Reading a minibinder optimization against aromatic-L-amino-acid decarboxylase, mutation by mutation

Target: aromatic-L-amino-acid decarboxylase, from Clupeocephala (possibly one domain of it). Sequence: MIIKSQHWQVPLGRRFRSLKMWFVFRMYGLNGLQAYIRKHVVLAKEFECLVRTDQRFEICADVVLGLVCFRLKGINKLNETLLKRINSTRKIHLVPCQLGEKFVLRFAICARTTESRHVHEAWCHISQLASELMQELPH

Starting binder, 63 residues: EDYLEIFDRLVEAKDEEEKRKLFEEFVEQLTYELEHNSGMSEEEIEEVFEGMMEAVMDAYLNQ

All the structures, contacts and changes in binding below were computed; none was measured in an experiment.

1. The first step combined F7Y on the binder's helix 1 with F23N and E24W on its helix 2. The predicted effect was strongly negative, so the starting design stayed the incumbent. Binder Phe23 had packed against target Ser18, Met21, Trp22 and Phe25; Asn23 kept only Trp22. Tyr7 held on to target Leu33 and Gln34 and added hydrogen bonds to the Gln34 side chain and the Leu30 backbone. Trp24 gained contact with target Leu19 and Trp22, where Glu24 had made only a faint contact with Ser18. The modelled pose also shifted, and binder Tyr3 lost its contacts with target Val64 and Leu65. One likely factor is that a small polar Asn was a poor substitute for Phe on a greasy patch, but the three mutations can't be separated.

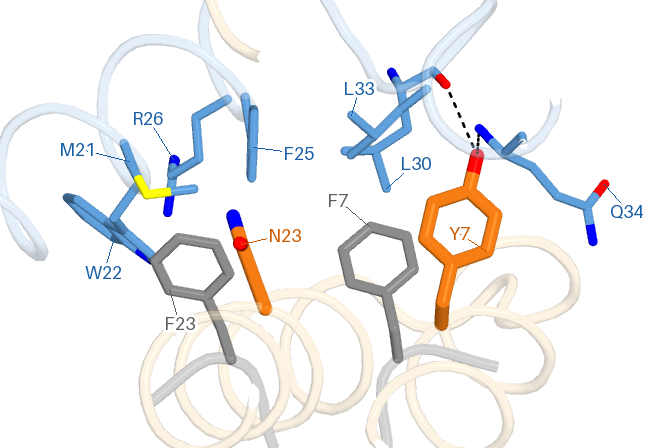
Close-up of F7Y and F23N, old side chains in gray and new ones in orange, with target residues Met21, Trp22, Phe25, Arg26, Leu30, Leu33 and Gln34 in blue. Here and below, any dashes link polar atoms that lie close in one sampled model; only those that persist from model to model count as bonds in the text.

2. Next came F23T and S38Q on helix 2, with E42D on helix 3. Together they brought a predicted gain, and all three were carried forward into a new incumbent. Thr23 still packed on target Met21, Trp22 and Phe25, giving up only Ser18. Ser38 had made one hydrogen bond to target Arg106, through its own backbone. Gln38 kept that bond and added side-chain hydrogen bonds to Arg106 and to the backbone of Asp62, plus packing on Val64 and Leu67. Residue 42 touched the target only lightly before and after. The longer, polar Gln plausibly helped by reaching more of this mixed surface, though the step doesn't isolate it. Some contacts were lost elsewhere, including the salt bridge between binder Glu50 and target Lys20.

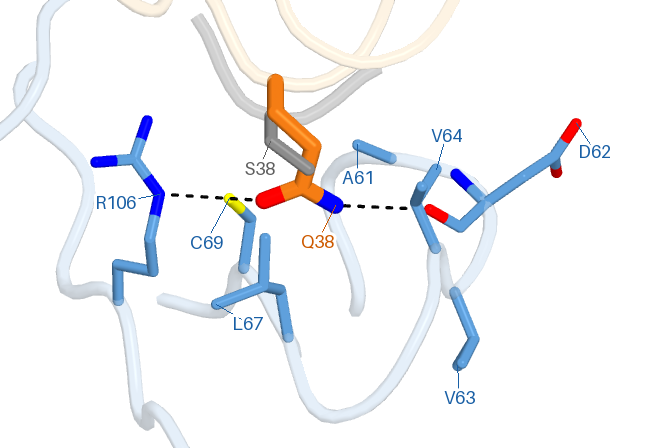
Close-up of S38Q, with target residues Ala61, Asp62, Val63, Val64, Leu67, Cys69 and Arg106.

3. E16I, a single mutation on helix 2, was predicted to be neutral, and the incumbent kept Glu16. In the incumbent's model, Glu16 packed against target Trp22. Ile16 did the same and also packed on target Arg26. The swap traded a charged side chain for a greasy one, and a likely reading is that the new packing roughly offset the loss of a negative charge near Arg26. Farther away, binder Phe26 lost its contacts with target Phe25 and Ile37, while binder Asp8 gained a hydrogen bond to target Gln34.

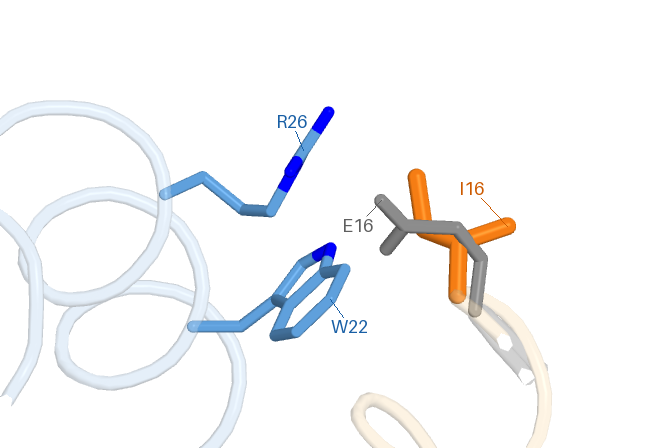
Close-up of E16I, with target residues Trp22 and Arg26.

4. L10S on helix 1 was tried together with E24D and Q38E on helix 2. This gave a predicted loss, and none of the three was kept. Leu10 had packed on target Phe25 and Leu30; Ser10 only grazed Leu30. Asp24 picked up a hydrogen bond to target Ser18. Glu38 kept its packing on Val64 but lost Leu67 and every hydrogen bond that Gln38 had made to Asp62 and Arg106. Small, polar Ser probably suited the greasy Phe25 and Leu30 less well than Leu did, and the changes at residue 38 may have added to the cost. The step can't say how much each contributed.

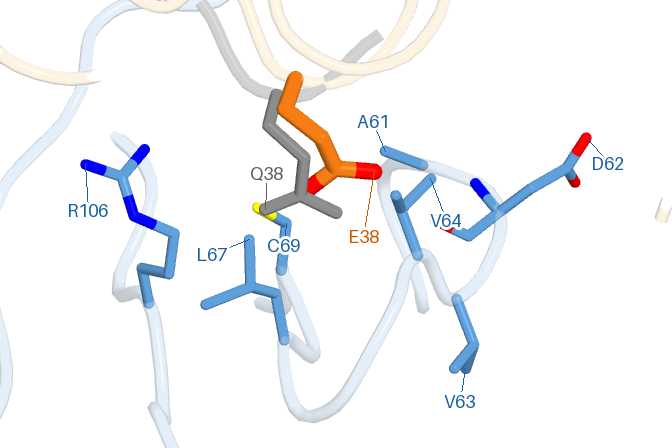
Close-up of Q38E, with target residues Ala61, Asp62, Val63, Val64, Leu67, Cys69 and Arg106.

5. V56A, made alone on helix 3, produced a predicted gain and was carried forward into a new incumbent. On contacts at the site itself, this looks odd. Val56 had packed on target Val24, Tyr28 and Leu33, while Ala56 made only light contact with those residues and Gly29. Nearby, binder Ala59 now packed on target Gly32. Binder Phe7 also gained Leu30, and Asp8 gained a hydrogen bond to Gln34, but both of those had appeared in the two previous steps without a predicted benefit. A tentative explanation is that the smaller side chain eased crowding between helix 3 and the target.

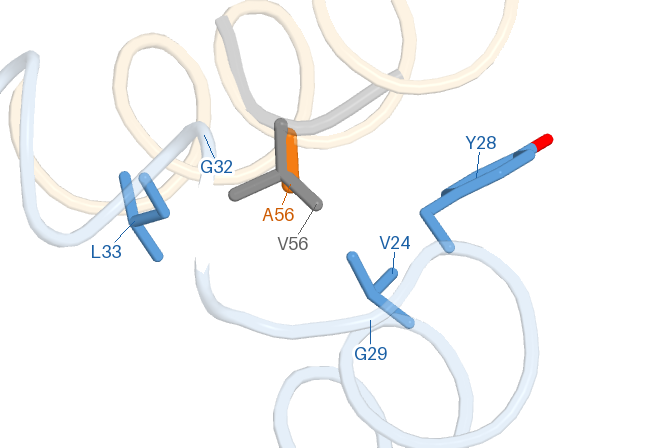
Close-up of V56A, with target residues Val24, Tyr28, Gly29, Gly32 and Leu33.

6. With R20M on helix 2, the predicted change was negligible, and Arg20 stayed in the incumbent. Arg20 had packed on target Trp22, and Met20 packed on the same residue. Both side chains are long enough to cover part of a large aromatic ring, which probably explains why losing the positive charge mattered so little. Arg20 had no salt bridge to lose.

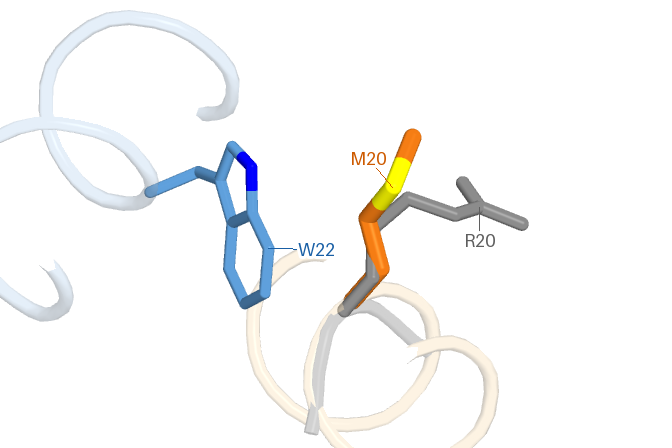
Close-up of R20M, with target residue Trp22.

7. Three helix 3 mutations, A55I/M57R/D58E, were then made together. The prediction was flat, and the incumbent stood. Ala55 had packed on target Tyr36; the larger Ile55 added Leu33 and Arg112. Arg57 kept Met57's packing on Tyr28 and gained a hydrogen bond to it. Asp58 had no lasting contact with the target, whereas Glu58 formed a salt bridge with Arg112. On paper that is three improvements, yet no predicted benefit followed. The contacts don't explain why.

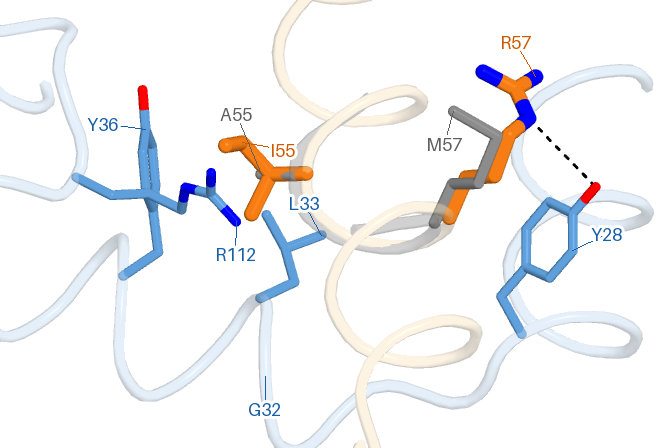
Close-up of A55I and M57R, with target residues Tyr28, Gly32, Leu33, Tyr36 and Arg112.

8. E24M, on helix 2, made no real difference in the predictions, so Glu24 remained. Glu24 had only a slight contact with target Ser18, and Met24 was no different. A side chain that hardly meets the target has little to lose, which is probably the whole story here.

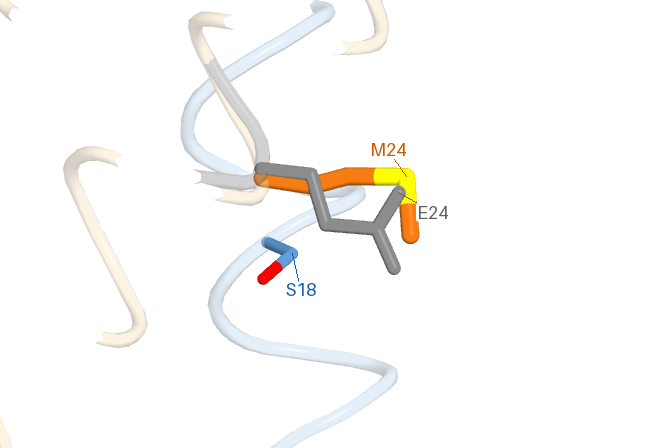
Close-up of E24M, with target residue Ser18.

9. E16D returned to helix 2, at the position where Ile had been tried. It too was predicted to be about level with the incumbent, which kept Glu16. Glu16 now formed a salt bridge with target Arg26, and Asp16 formed the same one. Asp is shorter but carries the same negative charge, so an unchanged prediction is reasonable.

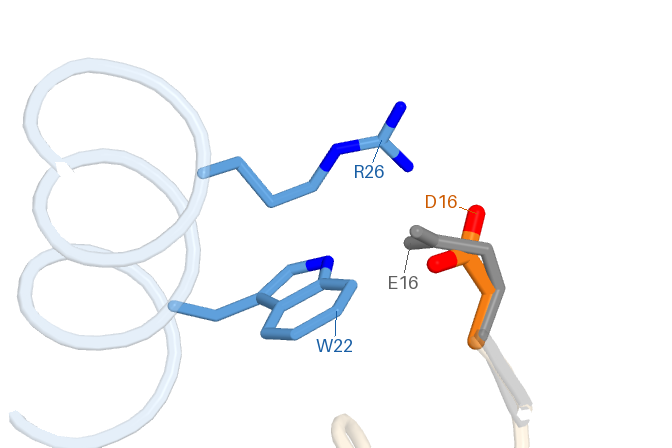
Close-up of E16D, with target residues Trp22 and Arg26.

10. F7L on helix 1 was combined with E24M and Q38M on helix 2. The predicted effect was neutral, and the incumbent was unchanged. Phe7 had packed on target Leu30, Leu33, Gln34 and Ile37; the smaller Leu7 kept only Gln34 and Ile37. Met38 gave up all the hydrogen bonds to Asp62 and Arg106, but packed on Val64, Leu67 and Cys69. Met24 again made only a faint contact with Ser18. Greasy packing by Met38 may have made up for the lost polar contacts. If so, Gln's hydrogen bonds are useful but not indispensable.

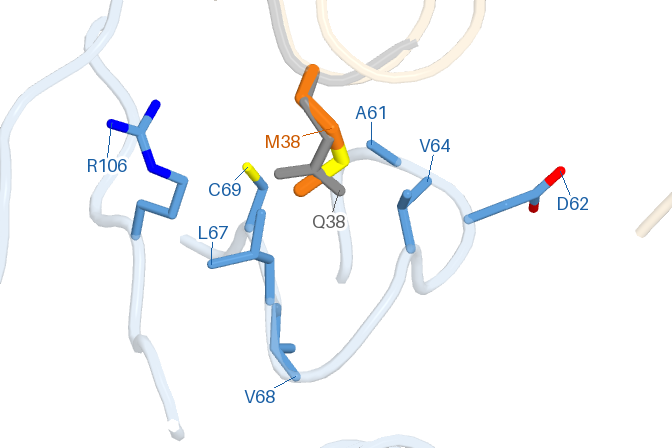
Close-up of Q38M, with target residues Ala61, Asp62, Val64, Leu67, Val68, Cys69 and Arg106.

11. Y3H and V11I on helix 1 were joined by L34I on helix 2. The result was a predicted loss, and the incumbent kept its original residues. Tyr3 had packed on target Val64 and Leu65 and hydrogen-bonded to the Leu65 backbone. His3 lost that bond and kept only light contact. Ile34 also held Val64 more loosely than Leu34 had. Ile11 packed on Leu30 and Gln34 just as Val11 did. The weakened grip on Val64 and Leu65 is the likeliest cause, with the blame unresolved between residues 3 and 34.

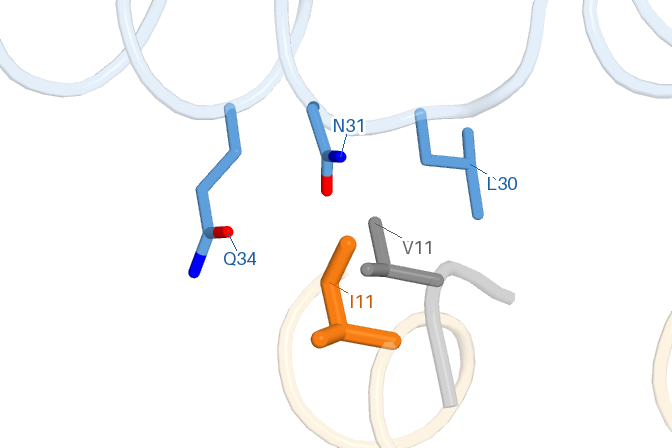
Close-up of V11I, with target residues Leu30, Asn31 and Gln34.

12. D8E on helix 1, with K19H and E35D on helix 2, came out predicted as neutral, so nothing was carried forward. Glu8 reproduced both of Asp8's contacts, a hydrogen bond to target Gln34 and a salt bridge with target Arg38. His19 exchanged Lys19's packing on Trp22 for packing on Arg26. Residue 35 went from a slight contact with Arg14 to none that lasted. Keeping the negative charge at residue 8 probably helped preserve the balance.

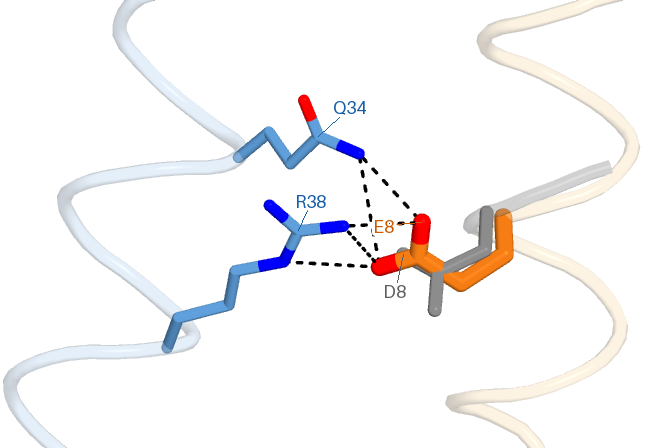
Close-up of D8E, with target residues Gln34 and Arg38.

13. F49Y/G51F/M52S placed three changes close together on helix 3. They led to a predicted loss, and the incumbent was retained. Tyr49 packed on target Arg17 and Met21 exactly as Phe49 had. Phe51, far larger than Gly51, gained only faint contact with Tyr36 and Cys110. Ser52 lost Met52's packing on Met21 and barely reached Leu33. Elsewhere, binder Thr31 lost its hydrogen bond to Arg17. Swapping greasy Met for small, polar Ser is a plausible cause, but the bulky Phe51 can't be ruled out.

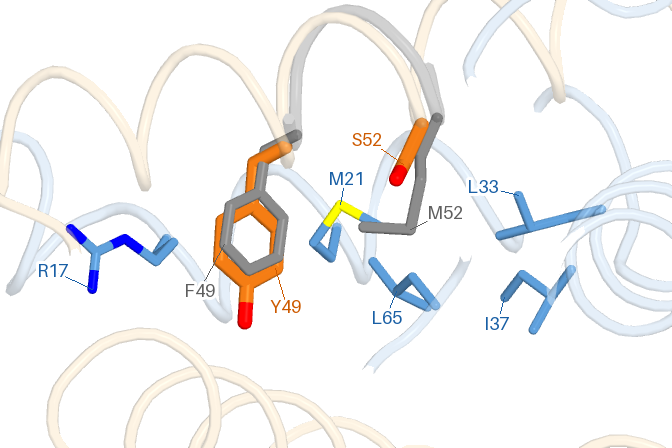
Close-up of F49Y and M52S, with target residues Arg17, Met21, Leu33, Ile37 and Leu65.

14. R20Y and F26V on helix 2 were paired with E46D on helix 3. No predicted gain or loss followed, and the incumbent carried on. Tyr20 packed on target Trp22, as Arg20 had. Val26 lost Phe26's packing on Phe25. Asp46 kept the salt bridge with target Arg17 but not the one with Lys20, while neighboring binder Ile45 gained packing on Arg17. Residue 20 again seemed tolerant, perhaps because several kinds of side chain can pack on a Trp.

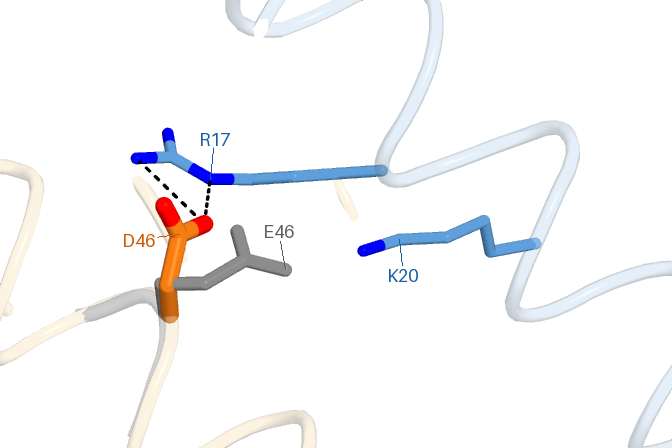
Close-up of E46D, with target residues Arg17 and Lys20.

15. E46K reversed the charge at that same helix 3 position, this time alone. Surprisingly, the predicted effect was neutral; Glu46 stayed. Glu46 had formed salt bridges with target Arg17 and Lys20, and Lys46 kept only a light touch on Arg17. Putting a positive charge beside two others would normally be expected to hurt. The contacts don't explain why it didn't, though they do suggest that these salt bridges counted for little in the prediction.

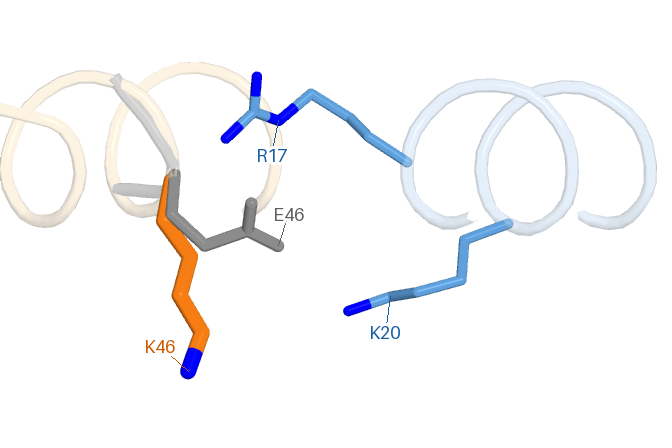
Close-up of E46K, with target residues Arg17 and Lys20.

16. V11N, on helix 1, was also predicted to be about equal to the incumbent, which kept Val11. Val11 had packed on target Leu30 and Gln34. Asn11 still packed on Leu30 and replaced the Gln34 packing with a hydrogen bond. Gln34 is polar, so it can plausibly accommodate either kind of neighbor.

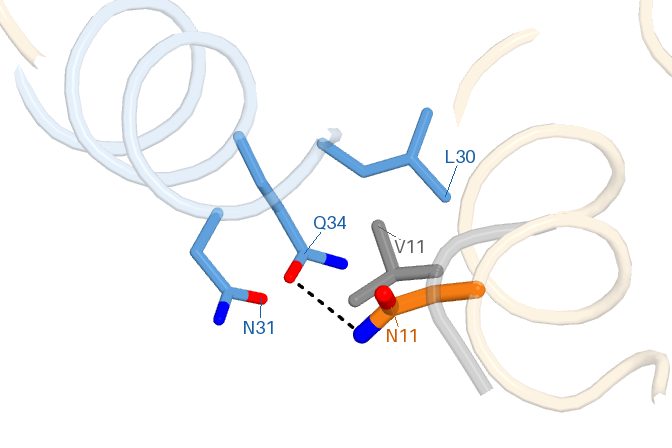
Close-up of V11N, with target residues Leu30, Asn31 and Gln34.

17. M57R on helix 3 was tested by itself. The prediction again showed no meaningful change, and Met57 was retained. Met57 and Arg57 both packed on target Tyr28, this time without the hydrogen bond seen when Arg57 came with A55I and D58E. Both are long side chains that can lie against an aromatic ring, which likely accounts for the tie.

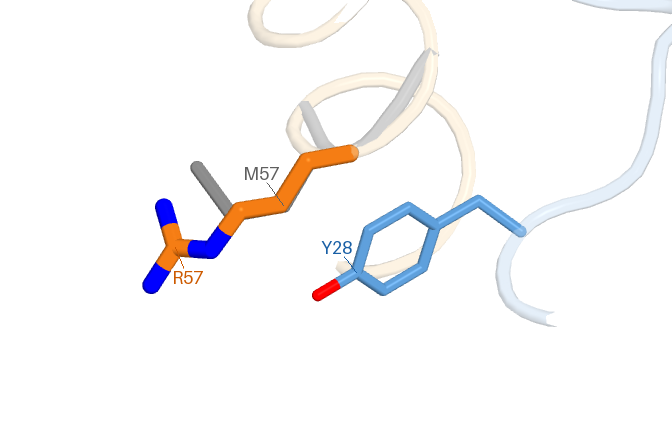
Close-up of M57R, with target residue Tyr28.

The best design overall was therefore the start plus F23T/S38Q/E42D and V56A, with a predicted gain over the starting binder.

Final binder: EDYLEIFDRLVEAKDEEEKRKLTEEFVEQLTYELEHNQGMSDEEIEEVFEGMMEAAMDAYLNQ

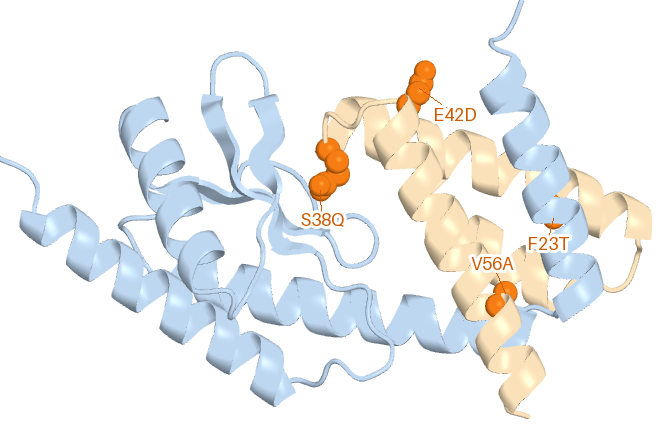
The whole final complex, target in pale blue and binder in pale orange, with the side chains that differ from the start shown as orange spheres.

What does this target want from a binder? The predictions favor a greasy core with selected polar contacts at its edge. On helix 1, they favor keeping Tyr3 over target Val64 and Leu65, and Leu10 over Phe25 and Leu30. His3 and Ser10 both appeared in steps with predicted losses, though never alone. Residue 7 is less strict, since Leu was tolerated in a combination. A negative charge at residue 8 suits target Arg38, and both Asp and Glu supplied it.

On helix 2, residue 23 faces Met21, Trp22 and Phe25. Thr belonged to a winning combination and Asn to a badly losing one, so a compact side chain that still packs there looks preferable. At residue 38, a long, uncharged side chain looks best: Gln came with a gain, Met held level and Glu came with a loss, each alongside other mutations.

On helix 3, small Ala at residue 56 has the clearest support, because V56A was tested alone. Met52 is worth keeping for its greasy contacts with Met21 and Leu33, with the caution that M52S was never isolated.

Residues 11, 16, 20, 24, 46 and 57 tolerated the single changes tried there, so they offer room to adjust other properties. The main things to avoid are small polar residues over the greasy patches and trust in contact counting. Added salt bridges and hydrogen bonds often brought no predicted gain, while V56A gave up packing at its own position and still came out ahead.